Changes to an antibody Fv modelled against a molybdopterin converting factor subunit

Target, the small subunit of molybdopterin converting factor from Archaeoglobales: MRCTLELFATLREKYRVKKLDVEFEGDLHDFFVSASRILGEEFLNDVYSNFEERIFRDDRLITVNGRNLKDIKGIPQLKDGDLIAVFPPVAGG

Starting Fv: VH: QVQLVQSGSEVKKPGASVKVSCKASGYTDTDTLISWVRQAPGQGLEWMGWIIPESGVTKYGNNLQGRVTVTTDTSTATAYMEVRSLTSDDTAVYYCARTPLESDDNDGLVWGQGTLVTVSS VL: DVVMTQSPLSLPVTLGQPASISCRSSQSVVSKYGSKVLNWFQQRPGQSPRRLIYKASNRASGVPDRFSGSGSGTTFTLKISRVEAEDVGIYYCMQYLSAPYTFGQGTKVEIK

The two are predicted to dock like this:
């Protein structure tokens, strides 16, 4: 399965990547693990607050096809060509 | 350097809709967050929502649920905010505000001049 | 919703004297990573709001040193060390930890 990772703002600068095609098998967790093999293990710290418990950070936006991960019940069902976006902490208004 | 110019004041009847524009002028070279905040006459500030223009991702306040739509046209560097089913309680100055997407390294928050929307019968 | 309560709502001050504004939240605005997710805004008469302080204690660019922010948990303070005539206006705290983002009622600072 192949999905696209999109990074925004300082994450683009940190990893020098705007978009990355990621081949993986499994769910969103496996997607991020596979992405980290390309970007480096530090990337998992930008996504997870607790990697072992598979708890995502809640101080930033993570989306699947534009939908906020917090609004998706259960484990998101991924399909070929899906877009997963990771943002840094968003500024308040 | 960056300035936000909003559309002019509007007078609307109850039940109508209003769409306010917010155009960025000057130099802009970073990912942005566009927020909308309103202020009823003599009252405090109320956050309405935000949009990330490049992704189209939005977030809205609860008390305007279902009546507010925020959009962008990135080719013209313009954000839009629409409020439907207006009542007199929607009379306010509507502000747009732009900041670079990430808050930690950036203090470049810029406000538009505000747009007065008056709802009266 | 997180309720933000400012005190006082009206603050007459003498030029050159200090001023202090308190903001209390109905629940913590400190993230589990330790970030204090609180803004302070100034709105001068007839103008759009301006951010003074972000993350409770960081001065925004171009904000004079006489402004400082402090606090943690549910209680936050904005201080003006020596009030100047240009500091007249309404000051708002705002939490941006959880949506809907919410403002305090405002504190009107005026010269007596």
């Amino acid at each position: 399965m192949r999905c696209t990772l999109e990074l925004f703002a300082t994450l683009r600068e940190k990893y020098r990547v705007k978009k990355l095609d990621v081949e993986f098998e499994g769910d969103l967790h496996d997607f991020f693990v596979s992405a980290s093999r390309i970007l480096g293990e530090e990337f998992l710290n930008d996504v997870y607050s607790n990697f072992e418990e598979r708890i995502f950070r809640d101080d930033r936006l993570i989306t699947v096809n534009g939908r906020n991960l917090k609004d998706i019940k259960g484990i998101p069902q991924l399909k070929d060509g899906d877009l997963i976006a990771v943002f840094p902490p968003v500024a308040g208004g | 350097q960056v300035q936000l110019v909003q559309s002019g004041s509007e007078v609307k009847k109850p039940g109508a809709s209003v769409k306010v524009s917010c155009k960025a002028s000057g130099y802009t070279d970073t990912d942005t967050l566009i927020s909308w905040v309103r202020q009823a006459p003599g009252q405090g500030l109320e956050w309405m929502g935000w949009i990330i223009p490049e992704s189209g991702v939005t977030k809205y306040g609860n008390n305007l649920q279902g009546r507010v739509t925020v959009t962008t046209d990135t080719s013209t560097a313009t954000a839009y905010m629409e409020v439907r089913s207006l009542t007199s309680d929607d009379t306010a100055v509507y502000y747009c505000a732009r900041t670079p997407l990430e808050s930690d390294d950036n203090d470049g928050l810029v406000w538009g001049q505000g747009t007065l929307v008056t709802v009266s019968s | 919703d997180v309720v933000m309560t400012q005190s006082p709502l009206s603050l007459p001050v003498t030029l050159g004297q200090p001023a202090s504004i308190s903001c209390r939240s109905s629940q913590s605005v400190v993230s589990k990573y330790g970030s204090k997710v609180l803004n302070w805004f100034q709105q001068r008469p007839g103008q759009s709001p301006r951010r003074l302080i972000y993350k409770a204690s960081n001065r925004a660019s171009g904000v004079p040193d006489r402004f400082s922010g402090s606090g943690s948990g549910t209680t936050f303070t904005l201080k003006i060390s020596r009030v100047e005539a240009e500091d007249v206006g309404i000051y708002y705290c705002m939490q941006y930890l959880s949506a809907p983002y919410t403002f305090g009622q405002g504190t009107k600072v005026e010269i007596k």

The site included the target's C-terminal stretch from Phe87 to Gly93, the region from Phe8 to Arg12, and the charged loop around Arg57, Asp58 and Asp59. Heavy and light chain residues carry the prefixes H: and L:, target residues carry none, and numbering is sequential along each chain. All structures, and all gains, losses and ties in binding, were computed rather than measured. The starting Fv could not be placed reliably on the target.

With H:Glu102 to Phe, the binder was predicted to bind worse than the start. Neither version settled into a dependable pose, so contacts could not explain why an aromatic ring fared worse than an acid in CDR-H3.

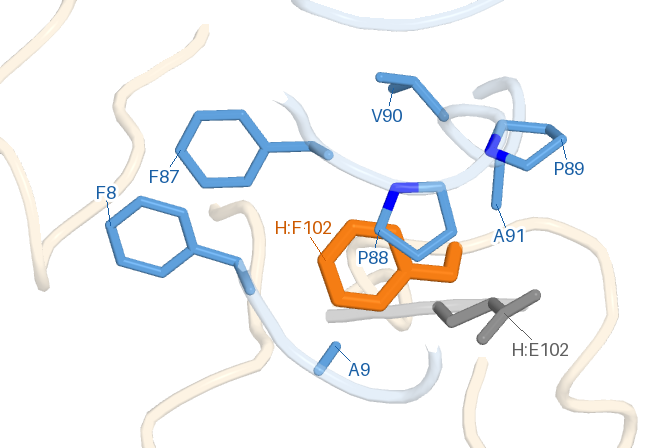
H:Glu102 to Phe near Phe8, Phe87 and Pro88, with the old side chain gray, the new one orange and target residues blue. These views use one predicted model apiece and draw its polar contacts as dashes; the text follows the consensus of the predictions, so the two can differ.

Computationally, the mutant carrying H:Glu54 to Gln compared unfavorably with the start. This CDR-H2 change removed a charge while keeping nearly the same shape, and the pose stayed uncertain.

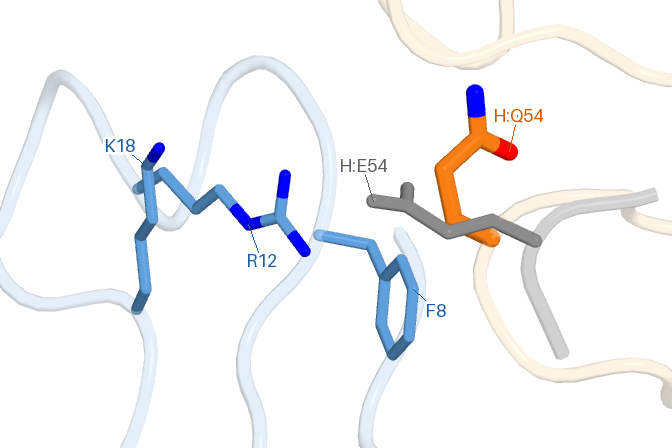
H:Glu54 to Gln, with Phe8, Arg12 and Lys18.

Predicted binding after H:Asp31 to Gly and L:Tyr33 to Ile deteriorated. CDR-H1 lost an acid and CDR-L1 an aromatic ring, but no reliable contacts emerged to account for it.

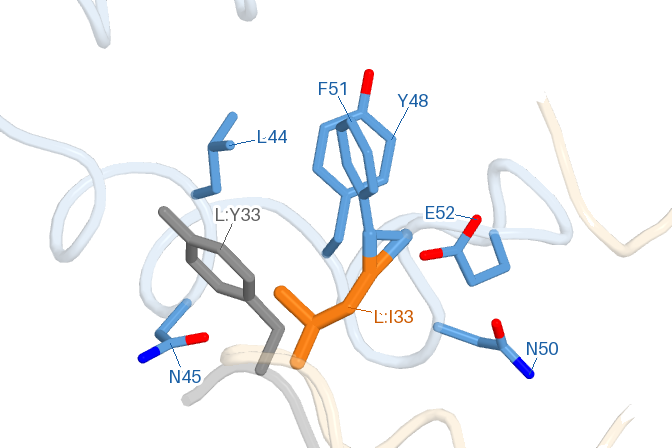
L:Tyr33 to Ile near Tyr48, Asn50 and Phe51, with the old binder laid onto the new pose.

Carrying H:Glu54 to Leu, the binder was expected to bind worse than the start, again without a trustworthy placement. Polar and hydrophobic replacements had both lost ground here, suggesting that the negative charge was useful.

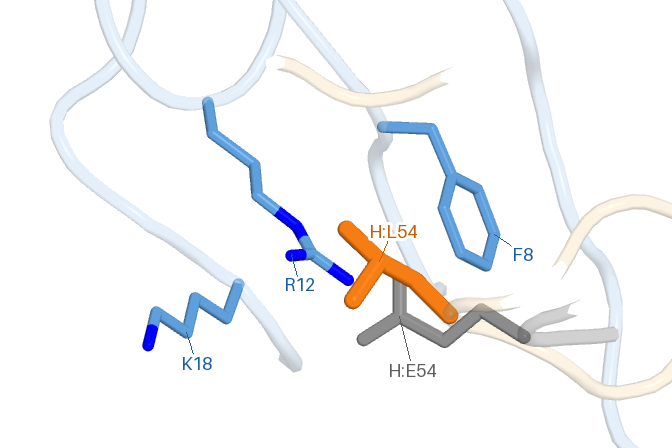
H:Glu54 to Leu, with Phe8, Arg12 and Lys18.

As for H:Leu109 to Lys with L:Tyr33 to Glu, the binder ended up better in the prediction and became the best design so far. A defined pose appeared, in which H:Lys109 of CDR-H3 lay against Gly93 and hydrogen-bonded to its backbone, a natural role for an amine at the target's C-terminus. L:Glu33 sat close to the similarly charged Asp59. Neither change could be credited alone.

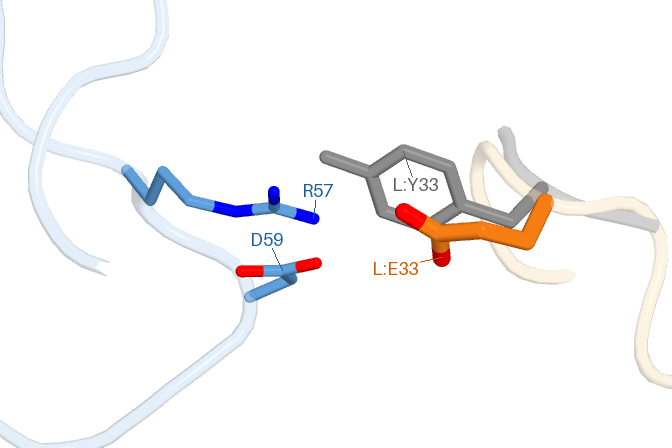
L:Tyr33 to Glu beside Arg57 and Asp59, with the old binder laid onto the new pose.

In the computation, H:Ile52 to Val with L:Lys32 to Arg compared unfavorably with the best design so far. H:Ile52 of CDR-H2 had rested on Phe87, and L:Lys32 of CDR-L1 had formed a salt bridge with Asp58. Although both changes were conservative, the pose became uncertain. The shorter valine or the bulkier arginine might have been responsible.

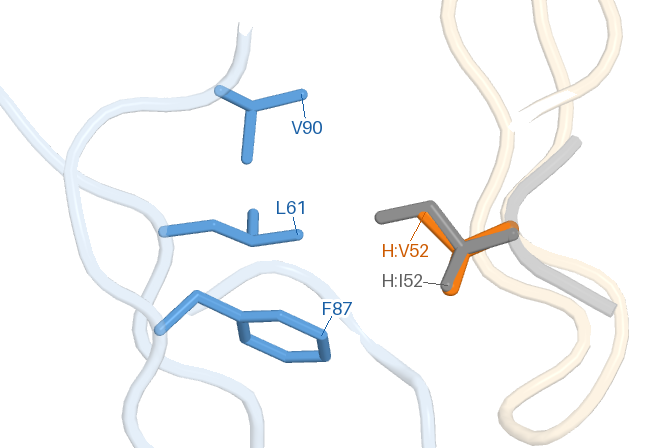
H:Ile52 to Val, with Leu61, Phe87 and Val90.

Modelled binding after L:Glu33 to Lys remained comparable, and the glutamate was kept. The lysine turned the like-charge encounter with Asp59 into a salt bridge, but came close to the positive Arg57 and Arg60. On this mixed-charge loop, reversing the charge probably traded one repulsion for another.

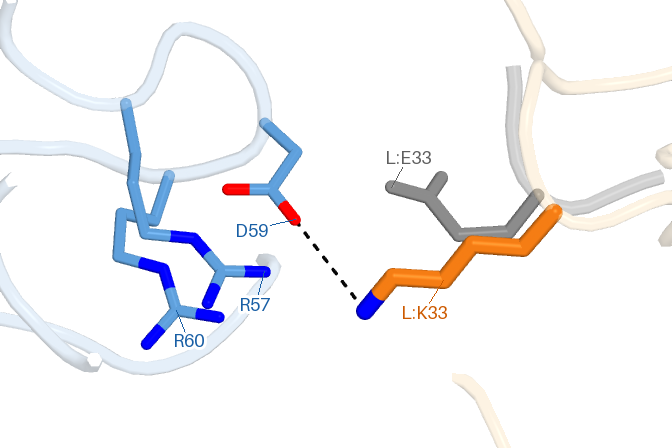
L:Glu33 to Lys, with Arg57, Asp59 and Arg60.

Carrying H:Lys109 to Asp, the binder was predicted to bind like the best design so far, which kept its lysine. The aspartate had no lasting hold on the target, L:Asn39 and L:Tyr96 also let go of Gly93, and H:Asp31 lost a salt bridge with Arg12. Meanwhile H:Glu54 met Phe8 and H:Ser103 made a backbone hydrogen bond with Pro89, which may have compensated.

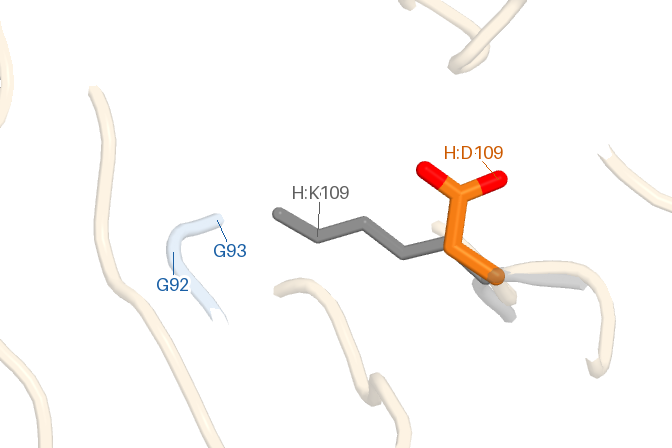
H:Lys109 to Asp, with Gly92 and Gly93.

With H:Ser103 to Glu and L:Val37 to Phe, the binder came out better in the model, and both changes were carried forward. H:Glu103 in CDR-H3 kept the serine's contact with Ala91 and added a backbone-to-backbone hydrogen bond with Pro89, a bond that does not itself need an acidic side chain. In CDR-L1, the larger L:Phe37 reached Asp59, where valine had made no steady contact. Elsewhere, H:Lys59 paired with Asp71 while some light chain contacts with Gly93 lapsed. The individual contributions remained unresolved.

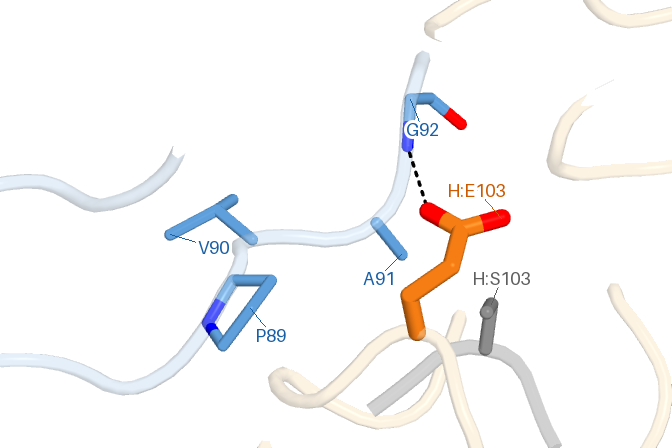
H:Ser103 to Glu, with Pro89, Val90, Ala91 and Gly92.

Computationally, the L:Tyr96 to Lys mutant bound far less favorably than the best design so far. The CDR-L3 tyrosine had lain against Ala91 and Gly92, whereas lysine offered a hydrogen bond to the Val90 backbone. L:Met94 also lost Gly92, and the H:Lys59 salt bridge disappeared. A broad ring probably suited these small residues better than a flexible, charged chain.

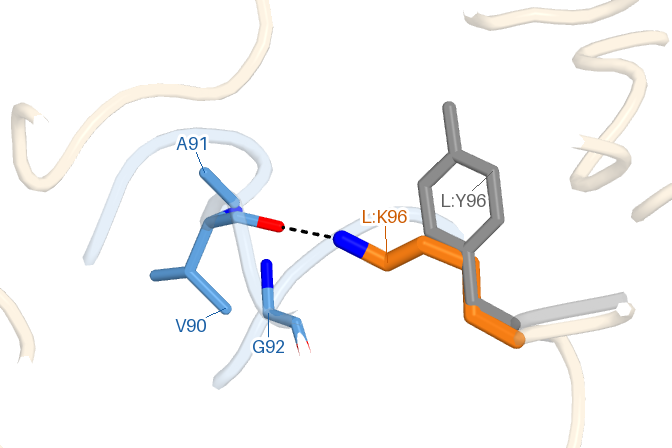
L:Tyr96 to Lys, with Val90, Ala91 and Gly92.

Predicted binding after L:Lys32 to Tyr and L:Glu33 to Arg declined. By now L:Glu33 nestled against Ser49 and Arg57 to Asp59, hydrogen-bonding to the backbone of both aspartates. Arginine kept only the contact with Arg57, a like charge. L:Tyr32 gave up Asp58 to touch Ser49 and hydrogen-bond with Arg57, which apparently did not make up for the losses.

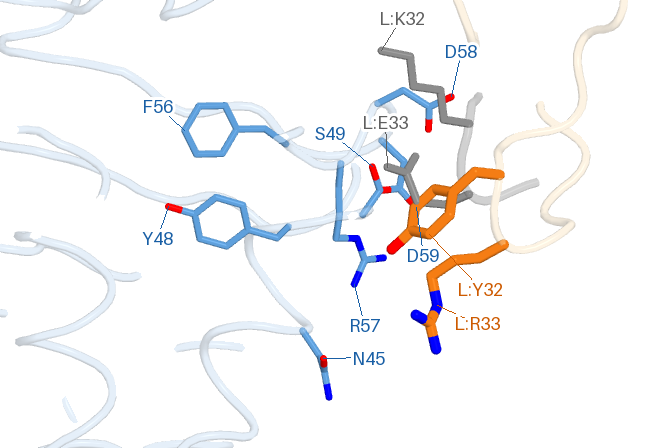
L:Lys32 to Tyr and L:Glu33 to Arg, with Ser49, Arg57, Asp58 and Asp59.

Carrying H:Val57 to Pro and H:Leu101 to Phe, the binder was expected to bind far worse than the best design so far. In CDR-H2, valine had sat on Thr63, while proline only grazed Gly66, and H:Glu54 and H:Ser55 came off Phe8. In CDR-H3, H:Phe101 kept the leucine's contacts with Phe87 and Val90 and added Ala9 and Pro88, but its backbone hydrogen bond moved from Ala91 to Val90. Either the rigid proline or the bulky ring could have disturbed the fit.

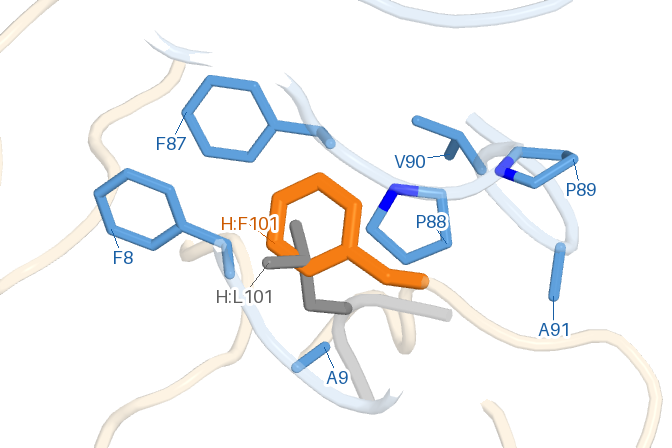
H:Leu101 to Phe, with Ala9, Phe87, Pro88, Val90 and Ala91.

As for L:Ala99 to Asp, the binder was computed to bind better and became the best design so far. The CDR-L3 alanine had made no stable contact, and the aspartate merely approached Asp71, another acid. The contacts did not explain the gain.

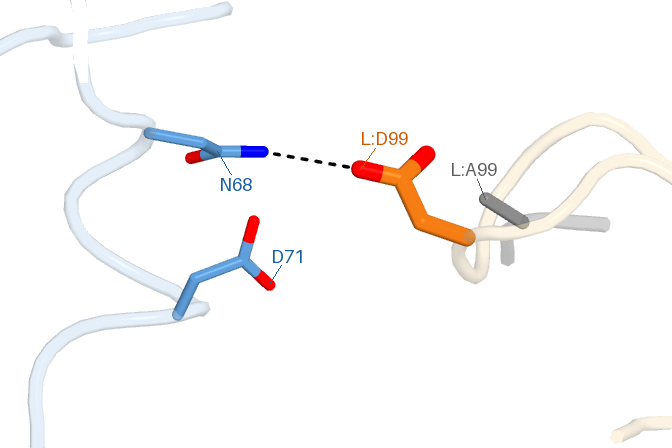
L:Ala99 to Asp, with Asn68 and Asp71.

In the model, L:Tyr101 to Lys compared unfavorably with the best design so far. This CDR-L3 tyrosine had covered Gly92, and lysine found no steady partner. H:Ser35 reached Gly93, but L:Phe41 left it and H:Leu101 lost its backbone bond with Ala91, suggesting that the ring helped position the target's tail.

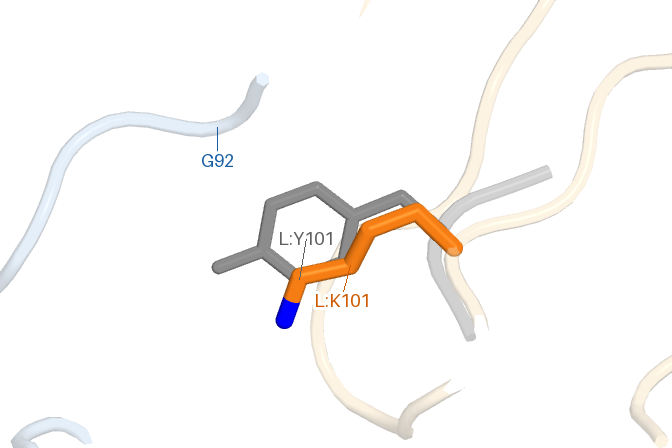
L:Tyr101 to Lys, with Gly92.

Modelled binding after H:Asp31 to Ile and L:Glu33 to Asp deteriorated sharply. H:Asp31 had pressed against Ala9, whereas isoleucine only brushed Phe8, Ala9 and Arg12. L:Asp33 formed a salt bridge with Arg57 but lost the glutamate's close fit and backbone hydrogen bonds, perhaps for lack of reach. The bond between H:Glu103 and Pro89 also went, and the cost could not be assigned to either change.

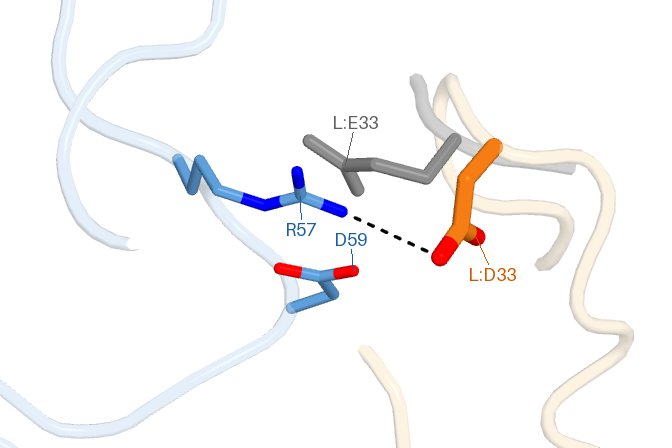
L:Glu33 to Asp beside Arg57 and Asp59, with the old binder laid onto the new pose.

Carrying L:Ser35 to Arg, the binder was predicted to bind better than the best design so far and replaced it. The CDR-L1 serine had scarcely reached Asp59, while arginine lay against both Asp59 and Pro89. Its length plausibly let it span the target's loop and tail, and its charge suited the acidic neighbor, though no salt bridge was seen. H:Ser55 lost Phe87 and L:Lys32 lost Asp58, evidently tolerable losses.

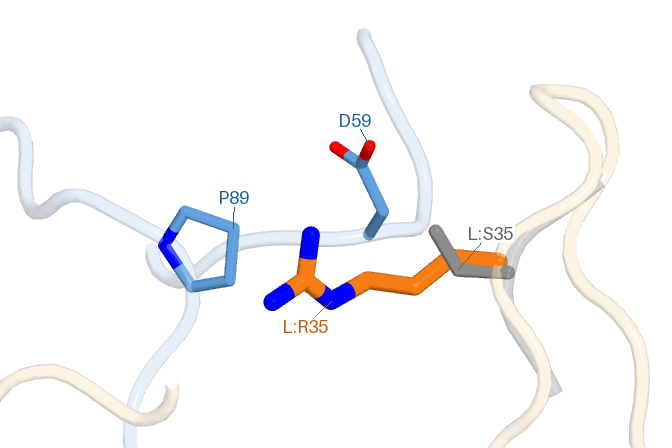
L:Ser35 to Arg, with Asp59 and Pro89.

With H:Asp31 to Ser and H:Glu103 to Asn, the binder ended up far worse in the prediction. H:31 was only lightly engaged either way, but H:Asn103 lost both the Ala91 contact and the backbone bond with Pro89. That made H:103 the likelier cause, although every mutant that replaced H:Asp31 had also fared worse.

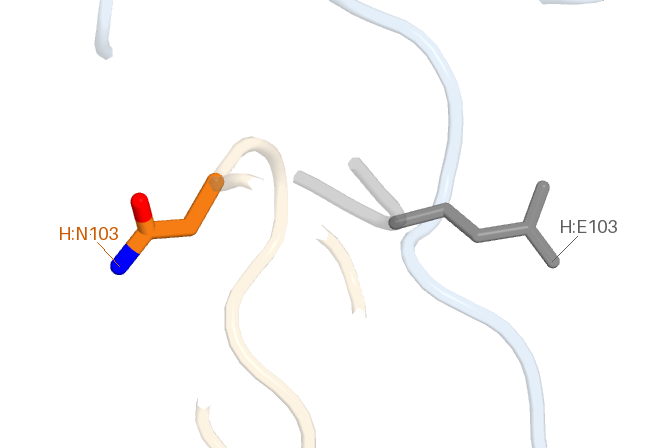
H:Glu103 to Asn, with the old binder laid onto the new pose and no target residue close enough to be drawn.

The best design overall combined H:Ser103 to Glu, H:Leu109 to Lys, L:Tyr33 to Glu, L:Ser35 to Arg, L:Val37 to Phe and L:Ala99 to Asp. It was predicted to bind far better than the start, with a confidently modelled interface.

Final Fv: VH: QVQLVQSGSEVKKPGASVKVSCKASGYTDTDTLISWVRQAPGQGLEWMGWIIPESGVTKYGNNLQGRVTVTTDTSTATAYMEVRSLTSDDTAVYYCARTPLEEDDNDGKVWGQGTLVTVSS VL: DVVMTQSPLSLPVTLGQPASISCRSSQSVVSKEGRKFLNWFQQRPGQSPRRLIYKASNRASGVPDRFSGSGSGTTFTLKISRVEAEDVGIYYCMQYLSDPYTFGQGTKVEIK

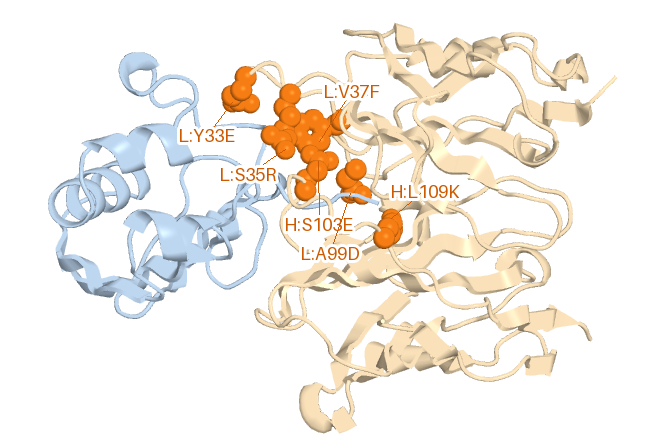
The whole final complex, with the target pale blue, the binder pale orange and side chains that differ from the start as orange spheres.

The predictions favored a binder that held the target's C-terminal tail along its length. Hydrophobic H:Ile52 and H:Leu101 covered Phe87, the backbones of H:Leu101 and H:Glu103 bonded to Ala91 and Pro89, and aromatic L:Tyr96 and L:Tyr101 lay against Gly92. H:Lys109 bonded to Gly93, though aspartate did about as well when tried. Alongside the tail, acids were preferred at H:54, which ended up paired with Arg12, and at H:102, which hydrogen-bonded to Thr10, while H:Val57 rested on Thr63.

At the charged loop, the predictions favored side chains with reach: glutamate at L:33 for the backbone of Asp58 and Asp59, and arginine at L:35 and phenylalanine at L:37 against Asp59. Aspartate was favored at L:99 for no evident reason. The clearest change to avoid was lysine in place of either CDR-L3 tyrosine. Paired changes also argued, less directly, against shortening H:52 or L:33, enlarging H:101, putting proline at H:57 or asparagine at H:103, and replacing H:Asp31. A new salt bridge or hydrogen bond was a poor guide to predicted binding when it came at the cost of a close fit.